# Tuning a nanobody against a Helicobacter mRNA interferase

A surface that mixes exposed aromatic and aliphatic side chains with lysines and arginine sets a binder two tasks. It has to cover the nonpolar groups, and it has to offer partners to any charged or polar groups it takes out of water. The site considered here, on the mRNA interferase of Helicobacter sp. 13S00477-4, is such a surface, and the binder is a nanobody. All structures and judgments of binding below come from computation, and none has been tested by experiment.

The target sequence, which may be one domain of the protein: MGMKRFEIWYINLDPTQGKEIKKTRPCVIVSPNELNALHTRIIIPMTTKGFDLPTRLKIHFNKKESLLLCDQIRSVDKNRLISKIGELSKQECISLCEILSTMFEY

The starting nanobody: QVQLVETGGGSVQAGDSLTLSCAASERSDSIDVLGWYRQVPGKEREPVAALNLRSGEPNYADSVEGRFTISRDNAKNTMYLRMSSLKPEDTAVYYCAALVRADDDDLLLYWGQGTQVTVSS

Modelled complex:
């Protein structure tokens, strides 16, 4: 099934609690391919709703402006991944990694 | 609401082939993905195959790649899973699933009732 870094997949995020982003939606895989022997992937969910925050990357996807919610990064089991629907562009990958580096910088 | 009905399950010998069918009640323009999952008693439901209806690209679980083929007949609004070279470890209840667009970029996942596949060694 692939499931490689920077691919966009429909992923079932339920069940969740509180203000965690939920339901099935597009998500970007961000875990390194070197870890793909694991049963999990680290992902960032995508939404067309929400505040534009420094921890969020604005992209165009399926003819809509969307936000990658880096602040809701999570680990999911591969069984939650449903179908590949695209890949980030090289520039989008660079921008995303800059946000992630800034978020976790000491 | 999408209703999904699986048919084609049964008992076969290891090495045999079997084709599952899934009839969907809703037109394909509201369904983004059709898929097959399976469940062994006492374990979680796991993905087997999925067909992206926008791109036409299939995806397969590693354990079935090269042996199973997902396809669709648009005229009949029916999805198929052709299972070749069946192994005893393919024994499970097979569920058809549909991922349907809702408002606000949310997707809803609908399930069929399941069909039993049993593979004897």
């Amino acid at each position: 099934m692939g499931m490689k870094r920077f691919e966009i997949w429909y992923i079932n995020l339920d069940p969740t609690q509180g203000k965690e982003i939920k339901k099935t939606r597009p998500c970007v895989i961000v875990s390194p391919n070197e870890l793909n022997a694991l049963h999990t992937r680290i992902i960032i969910p995508m939404t067309t709703k929400g505040f534009d925050l420094p921890t969020r990357l604005k992209i165009h996807f399926n003819k809509k402006e969307s936000l990658l919610l880096c602040d809701q990064i999570r680990s999911v089991d591969k069984n939650r991944l449903i179908s590949k629907i695209g890949e980030l562009s090289k520039q989008e990958c660079i921008s995303l990694c800059e946000i992630l580096s800034t978020m976790f910088e000491y | 609401q999408v209703q999904l009905v699986e048919t084609g399950g049964g008992s076969v010998q290891a090495g045999d082939s079997l084709t599952l069918s899934c009839a969907a009640s809703e037109r394909s323009d509201s369904i983004d993905v059709l898929g097959w999952y399976r469940q062994v008693p006492g374990k979680e439901r796991e993905p087997v195959a999925a067909l992206n209806l926008r791109s036409g690209e299939p995806n397969y679980a590693d354990s079935v790649e090269g042996r199973f083929t997902i396809s669709r007949d648009n005229a009949k609004n029916t999805m198929y899973l052709r299972m070749s070279s069946l192994k005893p470890e393919d024994t499970a209840v097979y569920y058809c699933a549909a991922l349907v667009r809702a408002d606000d970029d949310d997707l809803l996942l609908y399930w069929g009732q399941g069909t039993q596949v049993t593979v004897s060694s």

Residues are numbered sequentially along each chain, without an antibody numbering scheme. In the starting model, the binder's Asp32 and Val33 in CDR1, with Leu99 and Leu107 in CDR3, gather around target Tyr10. A run of CDR3 aspartates, Asp104 to Asp106, faces target Lys23, Arg25, Thr48 and Lys49. Each step applies one or more swaps to the parent, meaning the best design so far, and is judged against it.

1. Once Leu99→Gln is introduced, the predicted interaction with the target weakens. The parent's leucine rests against target Tyr10, Thr24 and Ile82, while the variant cannot be placed reliably on the target. A polar amide probably suits this largely nonpolar spot poorly. Leu99 stays.

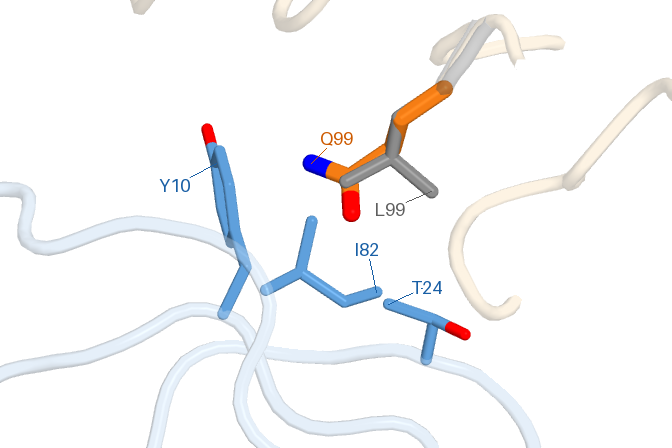
Leu99→Gln laid onto the parent's pose beside target Tyr10, Thr24 and Ile82, with the old side chain gray, the new one orange and target residues blue. The close-ups each come from a single predicted structure, whose polar contacts are dashed; the text goes by what most predictions agree on, which may be fewer bonds.

2. The thing to know about Leu99→Ile with Asp105→Glu is that the pair weakens the modelled interaction. Both swaps keep their chemical class, but isoleucine branches closer to the backbone, and glutamate lengthens a side chain that hydrogen-bonds to target Thr48. No dependable binding arrangement emerges, and the loss cannot be assigned to either swap. Both are dropped.

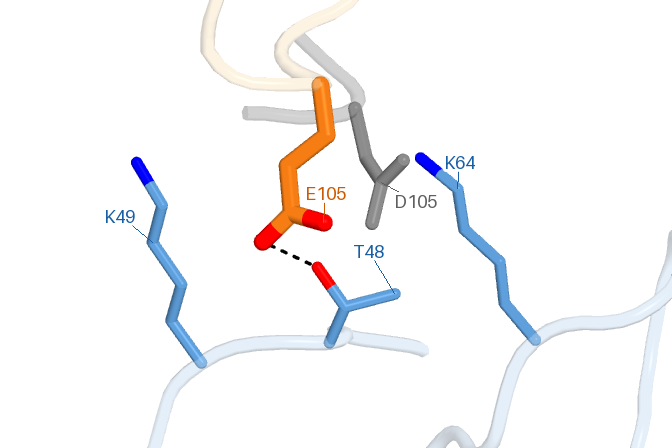
Asp105→Glu with target Thr48, Lys49 and Lys64.

3. In terms of predicted binding, Asp105→Ser makes the binder inferior to the parent. Serine can form hydrogen bonds, but it is shorter and uncharged, and may fail to replace the aspartate against target Thr48. This remains a guess, because the variant's placement is uncertain. The aspartate stays.

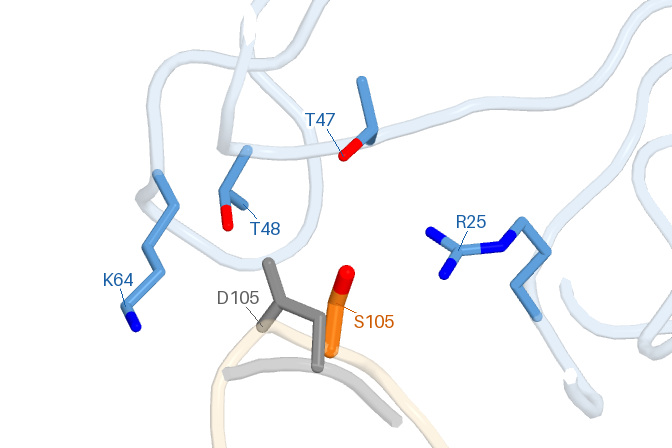
Asp105→Ser with target Arg25, Thr47, Thr48 and Lys64.

4. On this prediction, Asn52→Thr with Arg54→Leu would make binding weaker. In the parent's CDR2, Asn52 hydrogen-bonds to the backbone of target Lys84, and Arg54 only grazes target Asn62. Losing that hydrogen bond is a plausible cause, but the swaps come together and yield no trustworthy complex. Neither is kept.

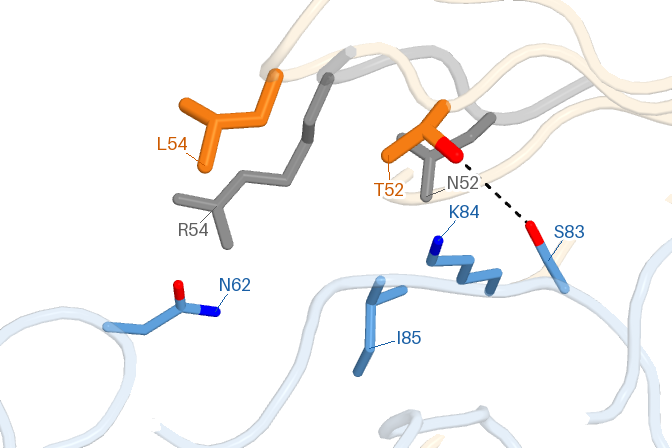
Asn52→Thr and Arg54→Leu with target Asn62, Ser83, Lys84 and Ile85.

5. The Asn59→Met swap seems to hurt predicted binding. This CDR2 asparagine lightly brushes target Trp9 and Ser83. Methionine often sits well against an aromatic ring, yet here the model finds no convincing fit for the binder, so contacts cannot explain the result. The starting design remains the parent.

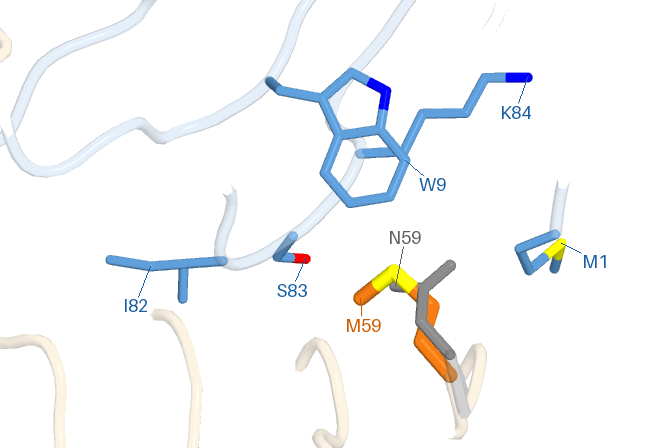
Asn59→Met with target Met1, Trp9, Ile82, Ser83 and Lys84.

6. Once Asp32→Arg is introduced, the predicted interaction strengthens greatly. Aspartate both touches target Tyr10 and hydrogen-bonds to it, whereas arginine keeps only the packing. Its flat, positive guanidinium group may interact favorably with the aromatic ring, although the contacts alone do not account for so large a gain. Arg32 is carried forward.

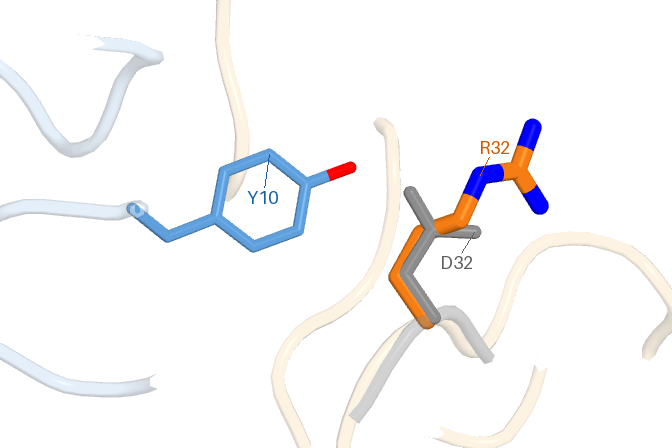
Asp32→Arg beside target Tyr10.

7. The thing to know about Asp105→Tyr is that it leaves the predicted interaction about the same. In this parent, the aspartate forms a salt bridge with target Arg25 and hydrogen bonds with Thr47 and Thr48. Tyrosine instead lies against target Pro26, Met46, Thr47 and Thr48, and hydrogen-bonds to Ser66 and the Phe61 backbone. Binder Asp106 also loses its salt bridge to target Lys23. Broader packing appears to offset the lost charge pairing, and the parent is retained.

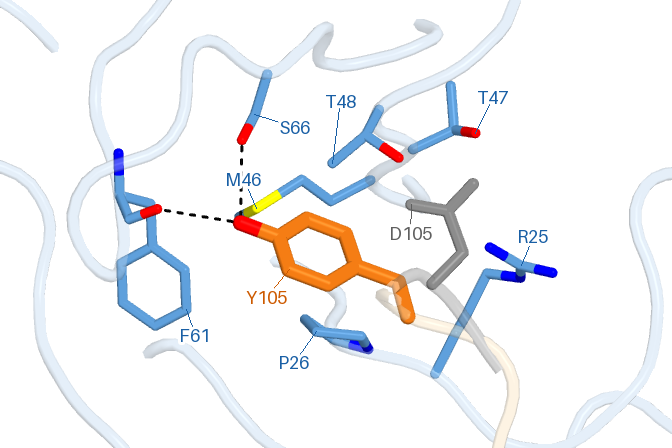
Asp105→Tyr with target Arg25, Pro26, Met46, Thr47, Thr48, Phe61 and Ser66.

8. In terms of modelled binding, Arg32→Leu makes the binder far inferior to the parent. Leucine still touches target Tyr10, and the binder's framework Asp62 even gains a salt bridge to target Lys78, so the contacts do not explain the drop. Arginine's reach or charge presumably supplies something that both leucine and aspartate lack. Arg32 stays.

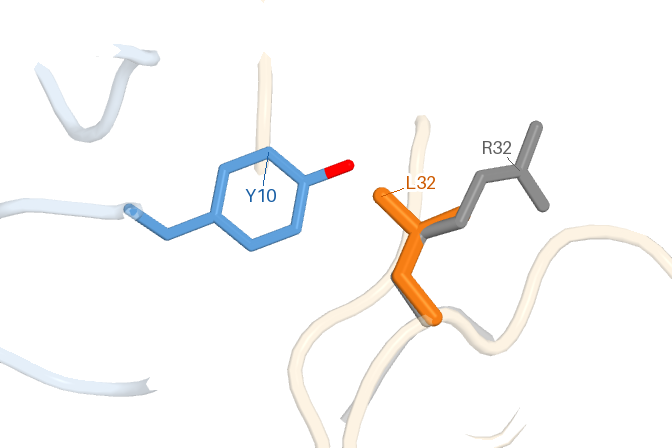
Arg32→Leu beside target Tyr10.

9. On this prediction, Asn59→Gly would make binding weaker. The asparagine now sits against target Trp9, and glycine keeps no lasting contact with the target. Glycine may also loosen the backbone. Since methionine fares poorly too, the position seems to prefer a modest polar side chain, and Asn59 is kept.

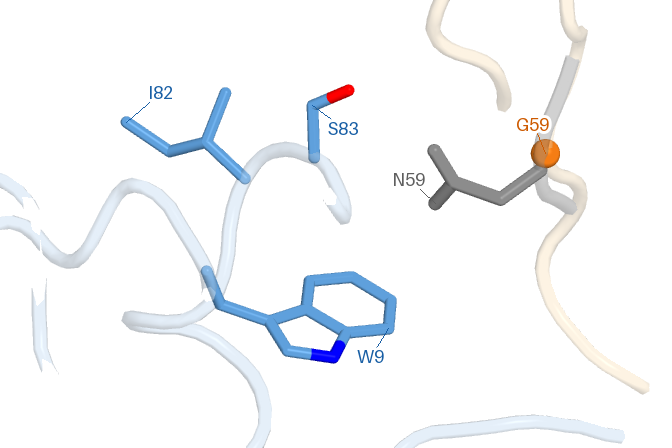
Asn59→Gly with target Trp9, Ile82 and Ser83.

10. The Leu107→His swap seems to help predicted binding. Like leucine, histidine packs against target Tyr10 and Thr24 and makes a backbone-to-backbone hydrogen bond with Thr24. Nearby, binder Asp105 gains a salt bridge to target Lys49, while binder Asp106 loses its bridge to target Lys23. A flat, partly polar ring may suit tyrosine and threonine neighbors better, though its unchanged contacts leave the cause open. His107 joins Arg32 in the parent.

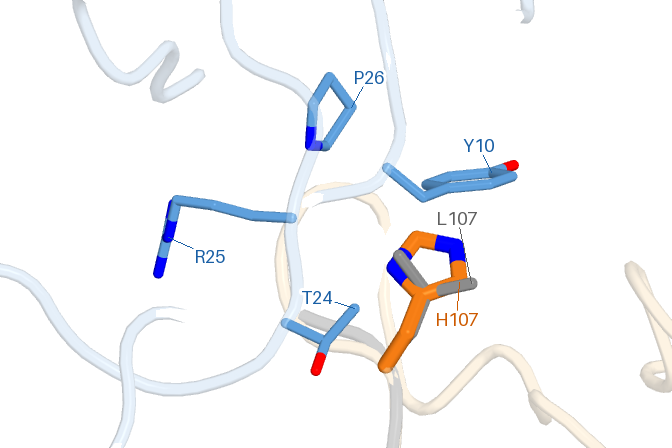
Leu107→His with target Tyr10, Thr24, Arg25 and Pro26.

11. Once Leu99→Tyr is introduced, the computed interaction weakens sharply. Tyrosine still meets target Thr24 and Ile82 but loses Tyr10, and a new hydrogen bond from binder His107 to that target residue does not compensate. Taken with the glutamine result, this suggests a space suited to leucine's shape and nonpolar character. Leu99 remains.

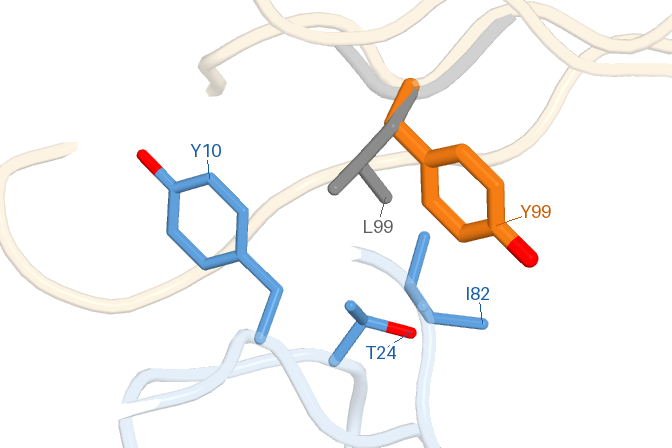
Leu99→Tyr with target Tyr10, Thr24 and Ile82.

12. The thing to know about Leu108→Asp is that it leaves predicted binding essentially alone. This CDR3 leucine has no consistent contact with the target, whereas aspartate forms a salt bridge with target Lys23. Binder Asp104 and Leu109 also come to touch target Thr48 and Asn12, respectively. In exchange, binder Leu99 loses target Ile82, and binder Asp105 loses its bridge to target Lys49. The gains and losses apparently cancel, and the swap is set aside.

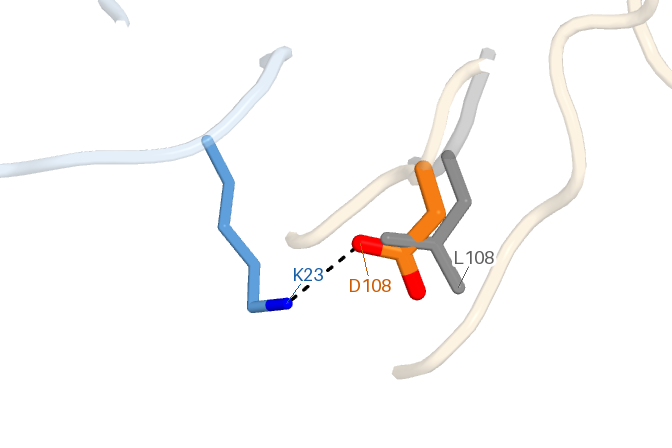
Leu108→Asp beside target Lys23.

13. In terms of expected binding, Ala102→Leu with Leu108→Asp makes the binder superior to the parent. Asp108 again pairs with target Lys23, which Leu102 just skims, where alanine had no steady contact. Binder His107 adds a hydrogen bond to the backbone of target Thr24, and the losses of step 12 do not recur. Because Asp108 alone is neutral, Leu102 appears to matter, by itself or in combination, perhaps by shaping CDR3. Both swaps are carried forward.

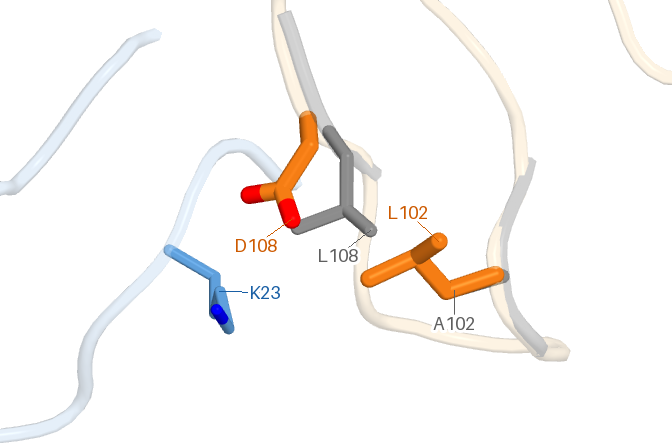
Ala102→Leu and Leu108→Asp beside target Lys23.

14. On this prediction, His107→Lys would make binding much weaker. Lysine preserves the packing against target Tyr10 and Thr24 and the bond between the backbones, but lacks histidine's additional hydrogen bond to the Thr24 backbone. The salt bridge from binder Asp62 to target Lys78 also disappears. A flexible cation may be unwelcome so near target Lys23 and Arg25. His107 stays.

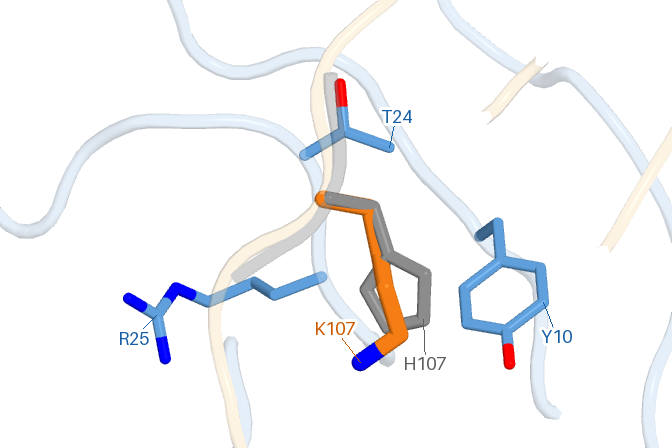
His107→Lys with target Tyr10, Thr24 and Arg25.

15. The Arg32→Leu swap, applied to the current parent, seems to hurt predicted binding. Either side chain touches target Tyr10, but in the variant binder Asp108 lies close to the like-charged target Asp14. That repulsion may contribute, although leucine also loses in step 8 without it. The preference for arginine thus holds in both backgrounds, and Arg32 is kept.

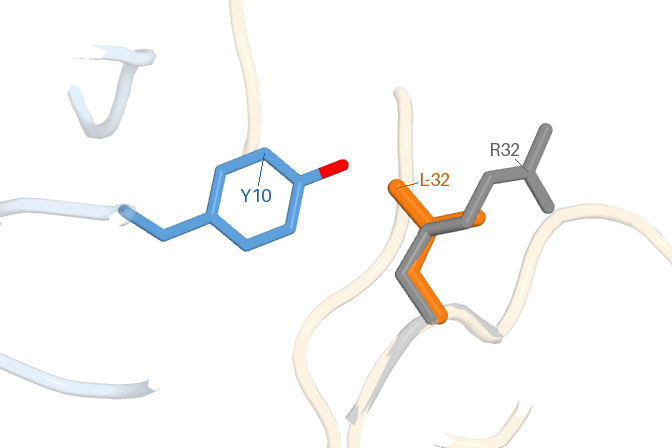
Arg32→Leu next to target Tyr10.

16. Once Asp105→Tyr is introduced into this parent, the predicted interaction persists at about the same strength. The aspartate's hydrogen bonds to target Thr47 and Thr48 and its salt bridge to Lys49 give way to the tyrosine contacts seen in step 7. Binder Asp104 trades packing against target Lys64 for packing and a hydrogen bond with Thr48. Binder Asp62 loses its bridge to target Lys78, and binder Asp108 nears target Asp14. The exchange looks even, and the parent stands.

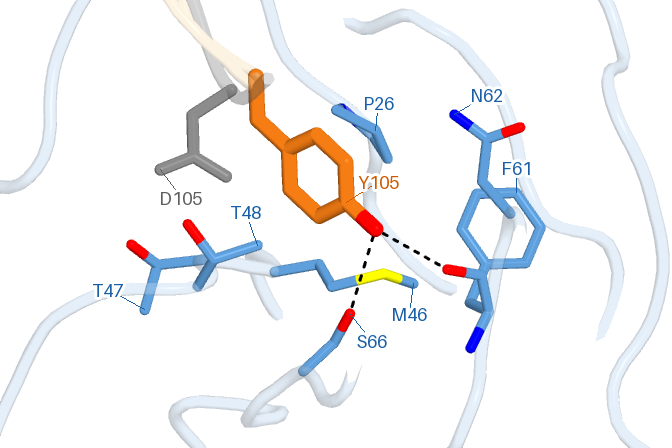
Asp105→Tyr with target Pro26, Met46, Thr47, Thr48, Phe61, Asn62 and Ser66.

17. The thing to know about Val33→Thr with Arg101→Asp is that the pair greatly weakens the modelled interaction. Valine nestles against target Tyr10, Ile82 and Ser83, while the similarly sized threonine keeps only Ser83, to which it hydrogen-bonds. Binder position 101 makes no stable target contact in either form, but reversing its charge could disturb an already acidic CDR3. Binder Asp62 and Asp105 also lose their bridges to target Lys78 and Lys49. Either swap could be responsible, and both are dropped.

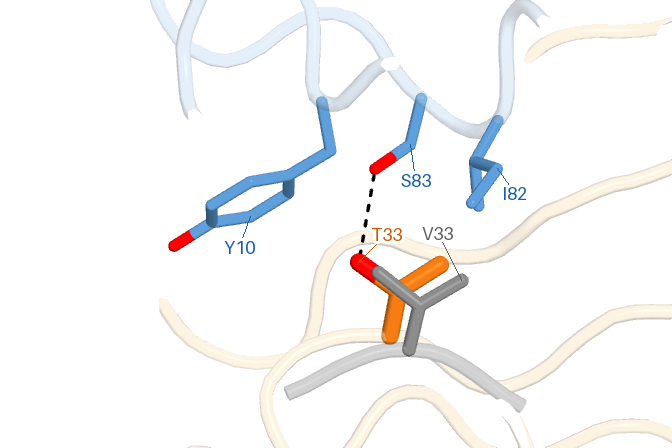
Val33→Thr with target Tyr10, Ile82 and Ser83.

18. In terms of predicted binding, Asp105→Leu puts the binder on par with the parent. Leucine gives up the aspartate's hydrogen bonds and salt bridge but lies against target Pro26, Met46, Thr47, Thr48 and Phe61. Binder Asp104 and Asp108 respond as in step 16, and His107 loses its additional bond to target Thr24. As with tyrosine, wider packing seems able to replace polar contacts, which the small serine perhaps cannot do, though it is tested on a different parent. Asp105 stays.

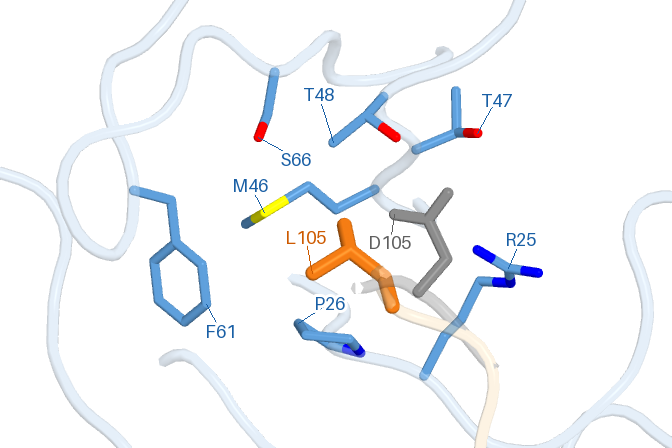
Asp105→Leu with target Arg25, Pro26, Met46, Thr47, Thr48, Phe61 and Ser66.

The best design overall comes from step 13 and carries Asp32→Arg, Ala102→Leu, Leu107→His and Leu108→Asp. Its interface is modelled with confidence, and it is predicted to bind far better than the starting nanobody.

Its sequence: QVQLVETGGGSVQAGDSLTLSCAASERSDSIRVLGWYRQVPGKEREPVAALNLRSGEPNYADSVEGRFTISRDNAKNTMYLRMSSLKPEDTAVYYCAALVRLDDDDHDLYWGQGTQVTVSS

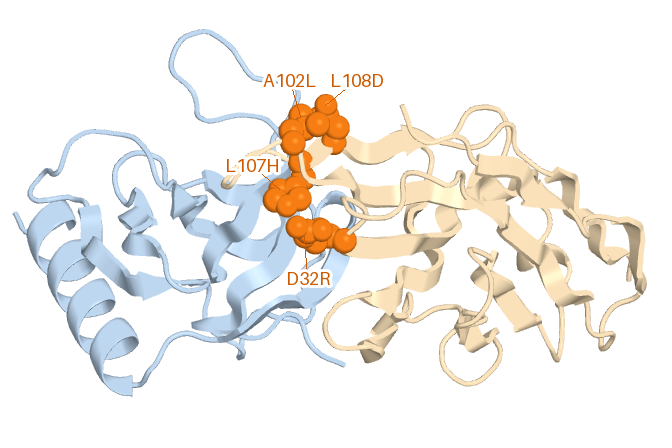
The whole final complex, with the target pale blue, the binder pale orange and the side chains that differ from the start as orange spheres.

The predictions favor a binder that fits closely around target Tyr10, Thr24 and Ile82. That means arginine at binder position 32, leucine at 99 and histidine at 107, whose backbone also pairs with that of target Thr24. Binder Val33 adds nonpolar packing and Asn52 reaches the target backbone, though neither is tested alone. Against target Trp9, asparagine is preferred at binder position 59.

Around this center, the favored design meets target Lys23, Arg25, Lys49 and Lys64 with aspartates at binder positions 103 to 106 and 108. An added salt bridge is no guarantee of improvement, since Asp108 comes with a predicted gain only alongside Leu102. Position 105 has some latitude, accepting tyrosine or leucine about as well as aspartate.

The predictions argue against aspartate or leucine at binder position 32, glutamine or tyrosine at 99, lysine at 107, glycine or methionine at 59, and, at least in the starting design, serine at 105.